# Mutations at the interface between a nanobody and a Nitrospinaceae pyrophosphokinase

The target was 2-amino-4-hydroxy-6-hydroxymethyldihydropteridine pyrophosphokinase from Nitrospinaceae: MPETIFIGLGSNLKQPAHNLYTAFVALSKIEGMYSPLLSPLYKTSPFGVQDQPDFINAIAQFQTTLEPRTVLNALLDIEIKMGRVRKEKWGPRLIDLDLLFFGDQTIDEDGLKVPHPGIAERDFVLIPMMDIAPDWIHPTYAKSISELVTQLDGTSTINRIESDR

The starting binder was a nanobody (VHH): QVQLQESGGGSVQPGGSLTLSCAASGYSYRITLQGWFRQAPGKENEGVAAIDENGDSKTYADSVKGRFTISRDNAKDTVYLRMNSLKPEDTAIYYCASIERLPGSGVFALYWGQGTQVTVSS

The predicted pose of the binder on its target:
């Protein structure tokens, strides 16, 4: 049975918006991943971080017939193929892809945690999720995305990027 | 419903040139991002080039930089990929992909063309 899943996309290197679109299209070509939707893109300026460019974030939604571990491995493969700015072992990646939700499942295995930890505190997940699935229920908290948004602190800055620029 | 039609594929010798076209129709907004992807036999999809709505932001895969040029004609709702100095490793089915902003929500929908074959052979 197909499951609705959500994947977080983030980039702050080179051409971040292009990186997100490239990753989104790559995800769409995976056999067993259907009905792609991508939220609007958002720019975040992490408070107190002086040495990093702003992040561009978005949420992708799919229907999938794949197992959670298979999806996770596909995300990691795309991150590797898109590469890093430097060849350092811990150097920044061009794209970060996170498996956020996998239907209503709760999974806590080595290297696979679903729902992704910390969603309830992350404006760069919750705000874009409002555009795509505001009524989606976080299975751990039994709360909708819209309810979780009301619990965010007011200190973050996140801005929707319009399509024209 | 958005439809994408590729054209311009064919066979050429190494060093040759081709221009691919991707014509879009049936959308309610302008196409926000359009790009070309390719799949060679037995290989995974590779992003080749992308262009934003106004043509201001263009990106290319490292493997094609300096050889391929993406452009768009918004009056014709068409995106072009000019491919110069073609190599045998450029042989693939080339797909146009478009991301359209949906009205109201601002969510993006993804559309694919049917693909056009490019063959570079000695």
């Amino acid at each position: 049975m197909p499951e609705t899943i959500f994947i977080g996309l983030g980039s702050n290197l080179k051409q971040p918006a292009h990186n997100l679109y490239t990753a989104f299209v790559a995800l769409s070509k995976i056999e067993g991943m259907y009905s792609p939707l991508l939220s609007p893109l958002y720019k975040t300026s992490p408070f107190g971080v002086q040495d990093q460019p702003d992040f561009i974030n978005a949420i992708a939604q799919f229907q999938t017939t794949l197992e959670p571990r298979t999806v996770l491995n596909a995300l990691l493969d795309i991150e590797i193929k898109m590469g890093r700015v430097r060849k350092e072992k811990w150097g920044p990646r061009l794209i970060d892809l996170d498996l956020l939700f996998f239907g209503d499942q709760t999974i806590d295995e080595d290297g696979l945690k679903v729902p992704h930890p910390g969603i309830a505190e992350r404006d760069f997940v919750l705000i874009p999720m409002m555009d795509i699935a505001p009524d989606w229920i976080h299975p751990t908290y039994a709360k909708s995305i819209s309810e979780l948004v009301t619990q965010l602190d007011g200190t973050s800055t996140i801005n929707r990027i319009e399509s024209d620029r | 419903q958005v439809q994408l039609q590729e054209s311009g594929g064919g066979s050429v010798q190494p060093g040759g040139s081709l221009t691919l076209s991707c014509a879009a129709s049936g959308y309610s907004y302008r196409i926000t991002l359009q790009g070309w992807f390719r799949q060679a036999p037995g290989k995974e999809n590779e992003g080749v080039a992308a262009i934003d709505e106004n043509g201001d932001s263009k990106t290319y895969a490292d493997s094609v930089k300096g050889r391929f040029t993406i452009s768009r004609d918004n009056a014709k709702d068409t995106v072009y990929l000019r491919m110069n100095s073609l190599k045998p490793e450029d042989t693939a089915i080339y797909y146009c992909a478009s991301i359209e902003r949906l009205p109201g929500s601002g969510v993006f929908a993804l559309y694919w063309g049917q693909g056009t074959q490019v063959t570079v052979s000695s």

The site combined a helical surface, including target H18, Y21, F24, V25 and K29, with the target's P36–L41 loop and C-terminal tail, R160–R165. Binder CDR3 lay against the loop and helix, CDR1 and CDR2 reached the helix and tail, and the framework added helical contacts.

Numbering is sequential along each chain and follows no antibody scheme. All structures and outcomes described here were predicted by a model, and none was measured. Each variant was built on and compared with the reference, the best design up to that point.

## S105Y

The CDR3 mutation S105Y scored far below the starting design and was dropped. Serine had only grazed target P40, D131 and R160, and with tyrosine the binder could not be placed reliably. There may have been too little room for a ring.

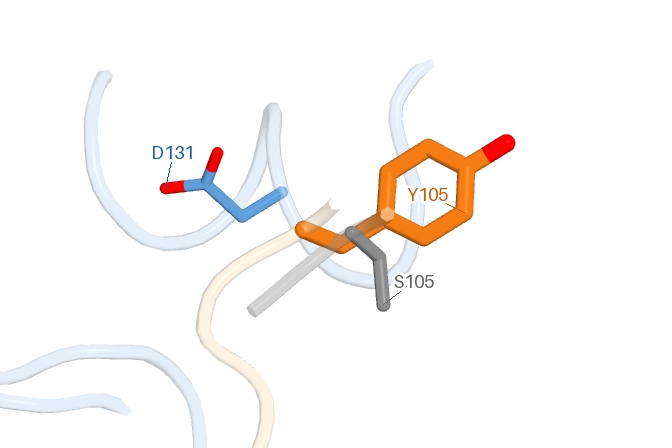
S105Y near target D131, with the old side chain in gray, the new one in orange and the target in blue. The close-ups each come from a single predicted structure, whose polar contacts are dashed; the text counts only contacts that most of the models share.

## G106L

Predicted affinity increased with G106L, also in CDR3, and this variant became the reference. Glycine had skimmed target P40 and R160, whereas leucine packed against target D131 and R160, plausibly using their side-chain carbons. The binder also shifted, separating its E53 and R101 from the like-charged target D164 and R160, respectively. Both packing and reduced repulsion may have contributed.

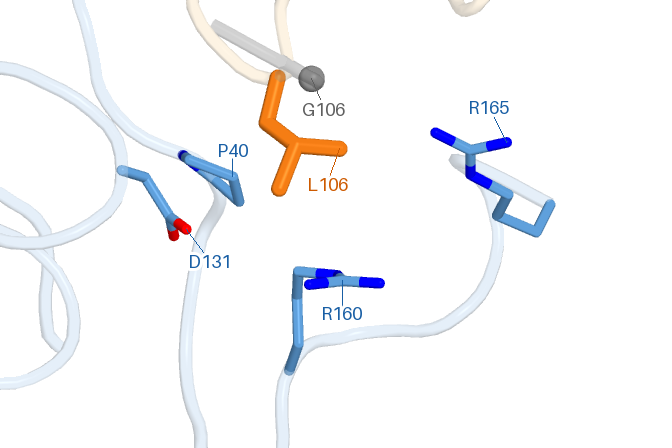
G106L with target P40, D131, R160 and R165.

## L106W

L106W ranked lower, so leucine stayed. Tryptophan still lay against target R160 but exchanged target D131 for P40. Its broad, rigid ring presumably fitted this surface less well than leucine did.

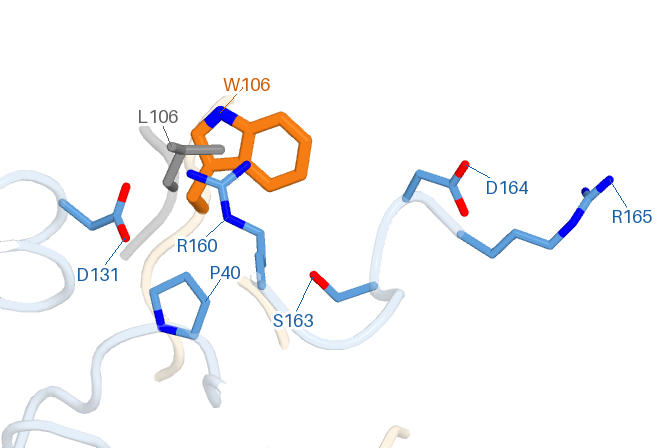
L106W beside target P40, D131 and R160.

## F108Y

In CDR3, F108Y scored about level with the reference and was not kept. Both rings rested on target L38, S39 and P40, and the main-chain hydrogen bond to target L38 persisted. Elsewhere, binder R30 met target R165, while binder D62 lost a salt bridge with target K14. The added hydroxyl offered no evident advantage.

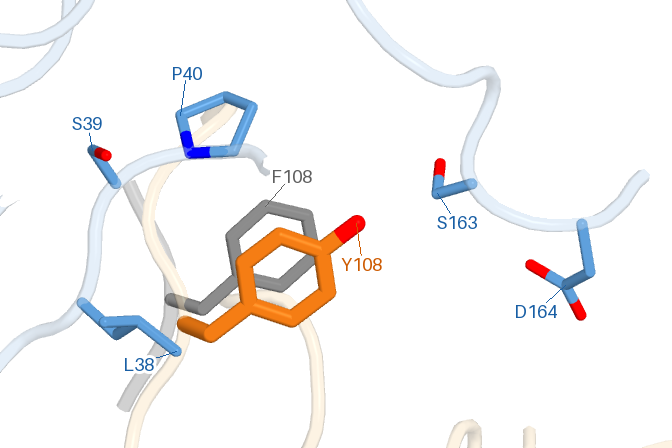
F108Y alongside target L38, S39 and P40.

## V107S

V107S was predicted to bind far more weakly and was discarded. This CDR3 valine had nestled against target L37 and I132, and the serine variant had no dependable binding mode. A small polar side chain probably left those hydrophobic residues poorly covered.

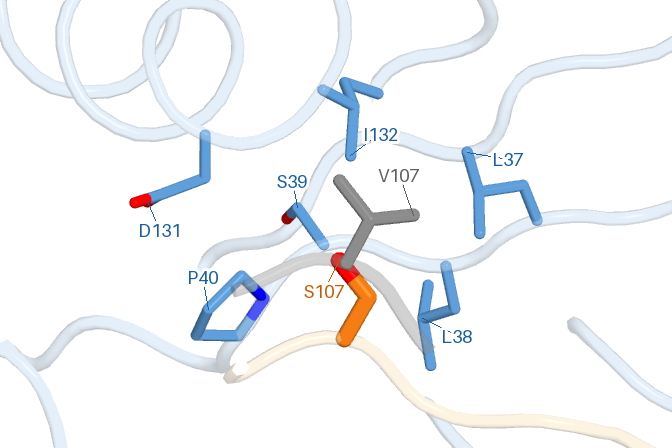
V107S with target L37–P40, D131 and I132.

## F108L

F108L left predicted affinity essentially unchanged, and phenylalanine was retained. Leucine preserved the packing and main-chain hydrogen bond with target L38 but no longer reached target S39 or P40. An aromatic ring therefore seemed dispensable here.

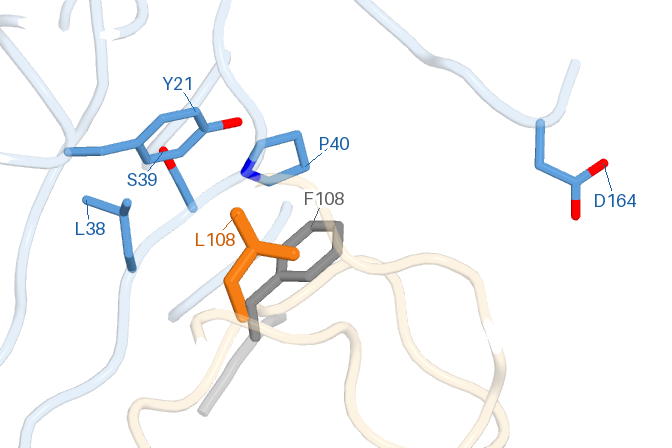
F108L among target Y21, L38, S39 and P40.

## L110V

L110V, late in CDR3, scored above the reference and replaced it. Leucine had lain on target F24 and V25, while valine met target P36 in a shifted pose. Binder T32 gained contact with target Y21, and binder L33 and D52 with target H18, although binder T59 lost its hydrogen bond to that histidine. The shorter hydrophobic side chain may have let the nanobody settle more favorably against the helix.

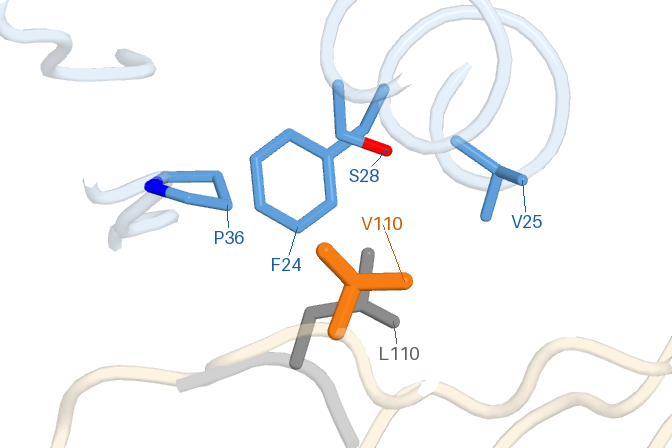
L110V with target F24, V25, S28 and P36.

## T32V

By the model, the CDR1 mutation T32V made binding more likely, and it was carried forward. Both residues touched target Y21, but replacing a hydroxyl with a methyl group probably suited the aromatic ring better. Elsewhere, binder T59 regained its hydrogen bond to target H18, and binder W112 formed one to target S28.

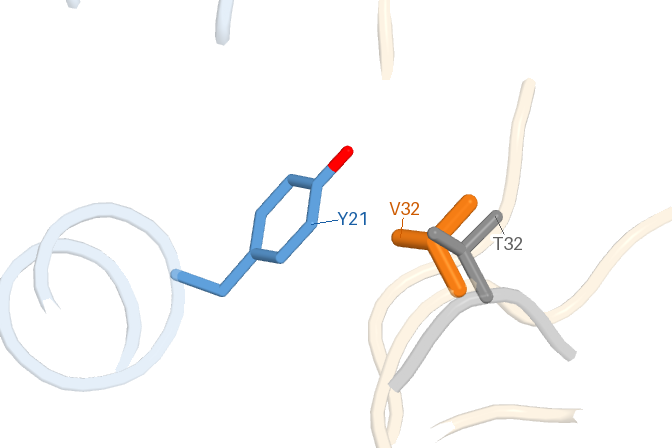
T32V next to target Y21.

## V110Y

Predicted affinity decreased sharply with V110Y, so valine remained. In the reference, valine now contacted target F24, V25 and P36, whereas tyrosine yielded no convincing complex. Together with the gain from shortening leucine, this suggested a tight space.

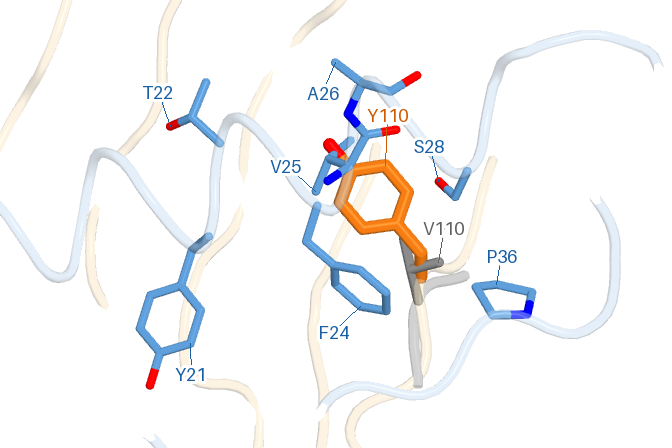
V110Y, laid onto the reference pose, with target F24, V25 and P36.

## L33H/F108H

The double mutation L33H/F108H ranked higher and became the reference. In CDR1, H33 kept leucine's contacts with target H18 and Y21 and added target T22. In CDR3, H108 retained the main-chain bond to target L38 and packed against target Y21, L38, P40 and L41. It also hydrogen-bonded to target Y21 and the backbone of target L38 and S39.

Histidine combines a flat ring with polar nitrogens, which may suit a surface mixing hydrophobic side chains and exposed backbone. Neither mutation was tested alone, so the gain could be assigned only to the pair.

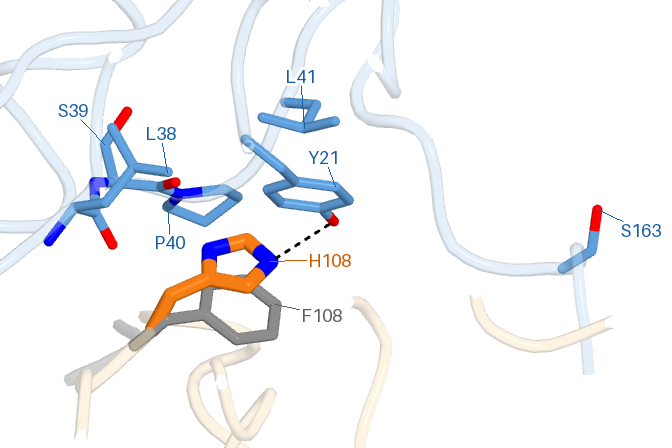
F108H with target Y21 and L38–L41.

## S105L/L106Q

S105L/L106Q was much less likely to bind, by the model, and was rejected. Leucine at 105 made no lasting contact where serine had brushed target P40 and R160. Glutamine at 106 hydrogen-bonded to target R160 but gave up leucine's packing on target P40, R160 and E162. Bulk at 105, polarity at 106 or both could have been responsible.

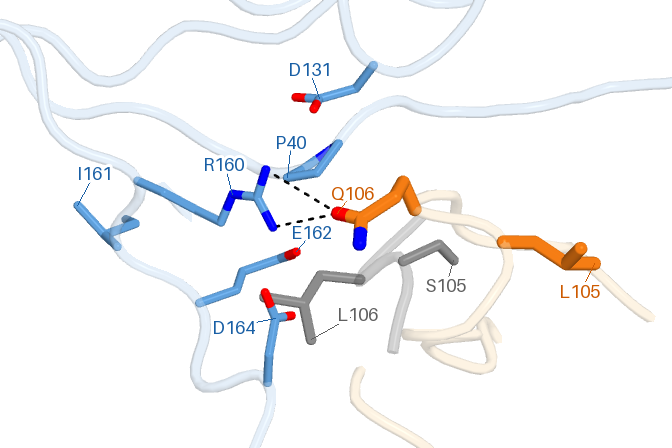
S105L/L106Q near target P40, D131, R160 and E162.

## I99T

The CDR3 mutation I99T ranked far lower, and isoleucine was kept. It had covered target Y21, F24 and V25, and with threonine the model found no trustworthy placement. A shorter, more polar side chain was probably a poor match for this hydrophobic face of the helix.

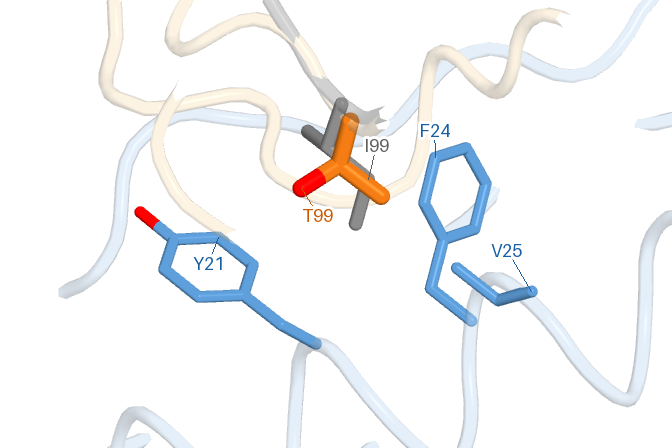
I99T, superimposed on the reference pose, with target Y21, F24 and V25.

## R30S/S57T

R30S/S57T ranked about equal to the reference, which stood. In CDR1, serine lost arginine's contact with target R165. In CDR2, threonine stayed against target Q15 and H18 but lacked serine's hydrogen bond to that glutamine. Neither interaction appeared essential, although opposing effects could have cancelled.

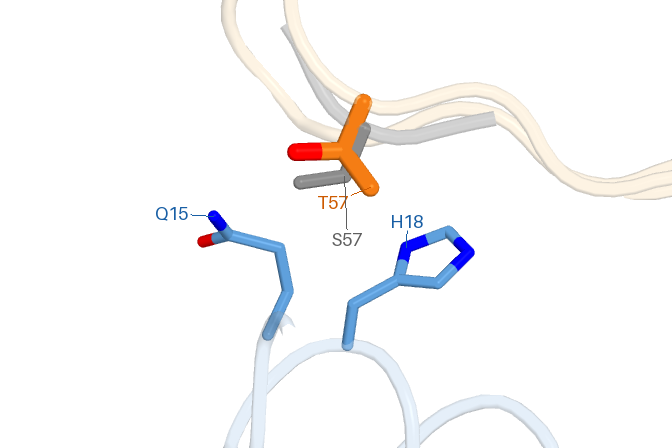
S57T beside target Q15 and H18.

## S57I

With S57I the nanobody was predicted to bind more tightly, and the mutation was adopted. Isoleucine also gave up the hydrogen bond to target Q15 while remaining against target Q15 and H18. Its larger nonpolar surface may have covered them better, but the contacts alone did not distinguish it from threonine.

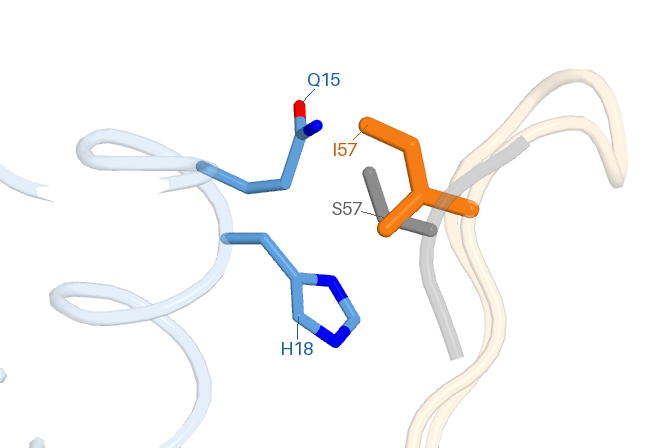
S57I beside target Q15 and H18.

## R30G/L106G

R30G/L106G scored much the same as the reference and was not carried forward. Glycine at 30 removed a positive charge near target R165. Glycine at 106 surrendered leucine's packing on target P40, R160 and E162, but the backbone of binder G104 and S105 gained hydrogen bonds to target R160. These changes may have offset the loss of the previously favorable leucine.

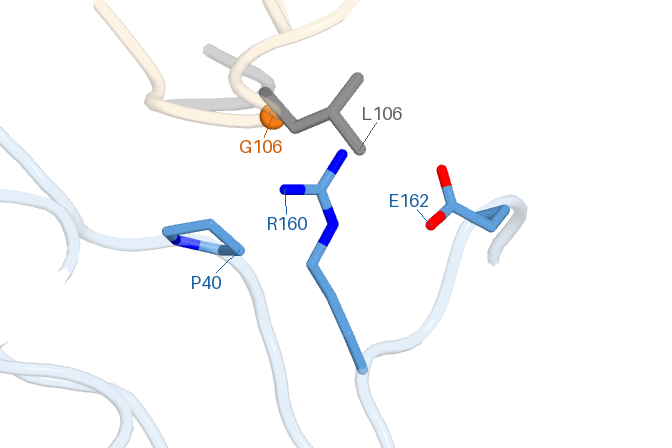
L106G with target P40, R160 and E162.

## V107R

Predicted affinity held roughly steady with V107R, and valine was retained. Arginine lost contact with target P40 but still lay against target L37 and I132. Its long aliphatic stem could presumably stand in for valine, as serine could not.

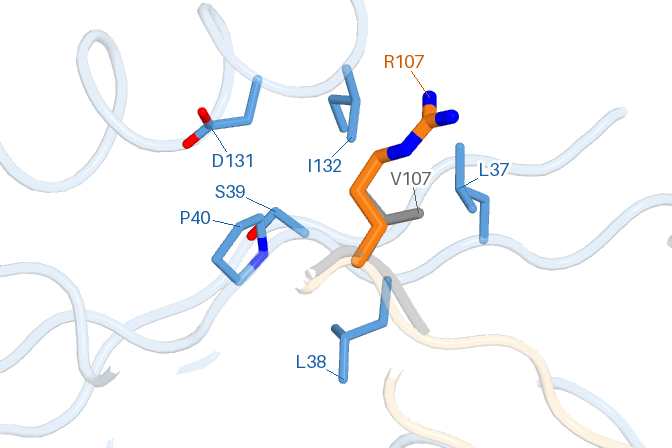
V107R with target L37–P40, D131 and I132.

## The design carrying T32V/L33H/S57I/G106L/F108H/L110V

The best design overall ranked far higher than the start and had a confidently predicted interface: QVQLQESGGGSVQPGGSLTLSCAASGYSYRIVHQGWFRQAPGKENEGVAAIDENGDIKTYADSVKGRFTISRDNAKDTVYLRMNSLKPEDTAIYYCASIERLPGSLVHAVYWGQGTQVTVSS

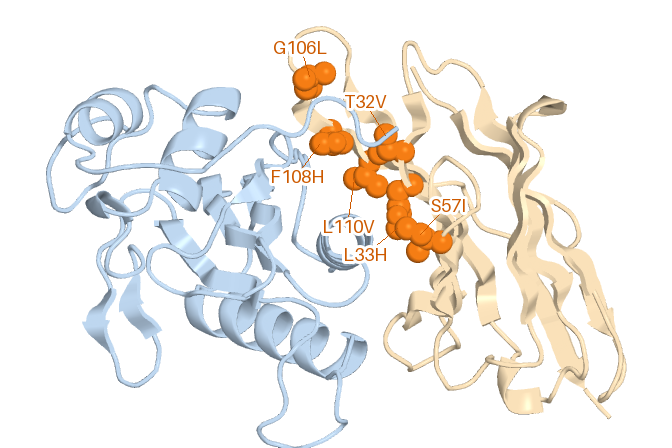
The final complex, with the target in pale blue, the binder in pale orange and side chains that differ from the start as orange spheres.

The predictions favored compact hydrophobic residues against the target helix: binder V32 on target Y21, binder I99 across target Y21, F24 and V25, and binder V110 between target F24 and P36. Isoleucine was preferred at binder position 57, beside target Q15 and H18. Framework F37 and W112 also packed on the helix, but were never varied.

Along the target loop, binder position 107 appeared to need aliphatic carbon against target L37 and I132. Binder position 108 kept its main-chain bond to target L38 with every residue tried, and histidine there, which added polar contacts, was favored together with binder H33. Leucine suited binder position 106, although glycine was tolerated alongside R30G.

The predictions argued against small polar residues at binder positions 99 and 107, and against large aromatic rings at 106 and 110. Binder position 105 was probably best left small, since both variants that enlarged it ranked far lower, though only S105Y isolated that change.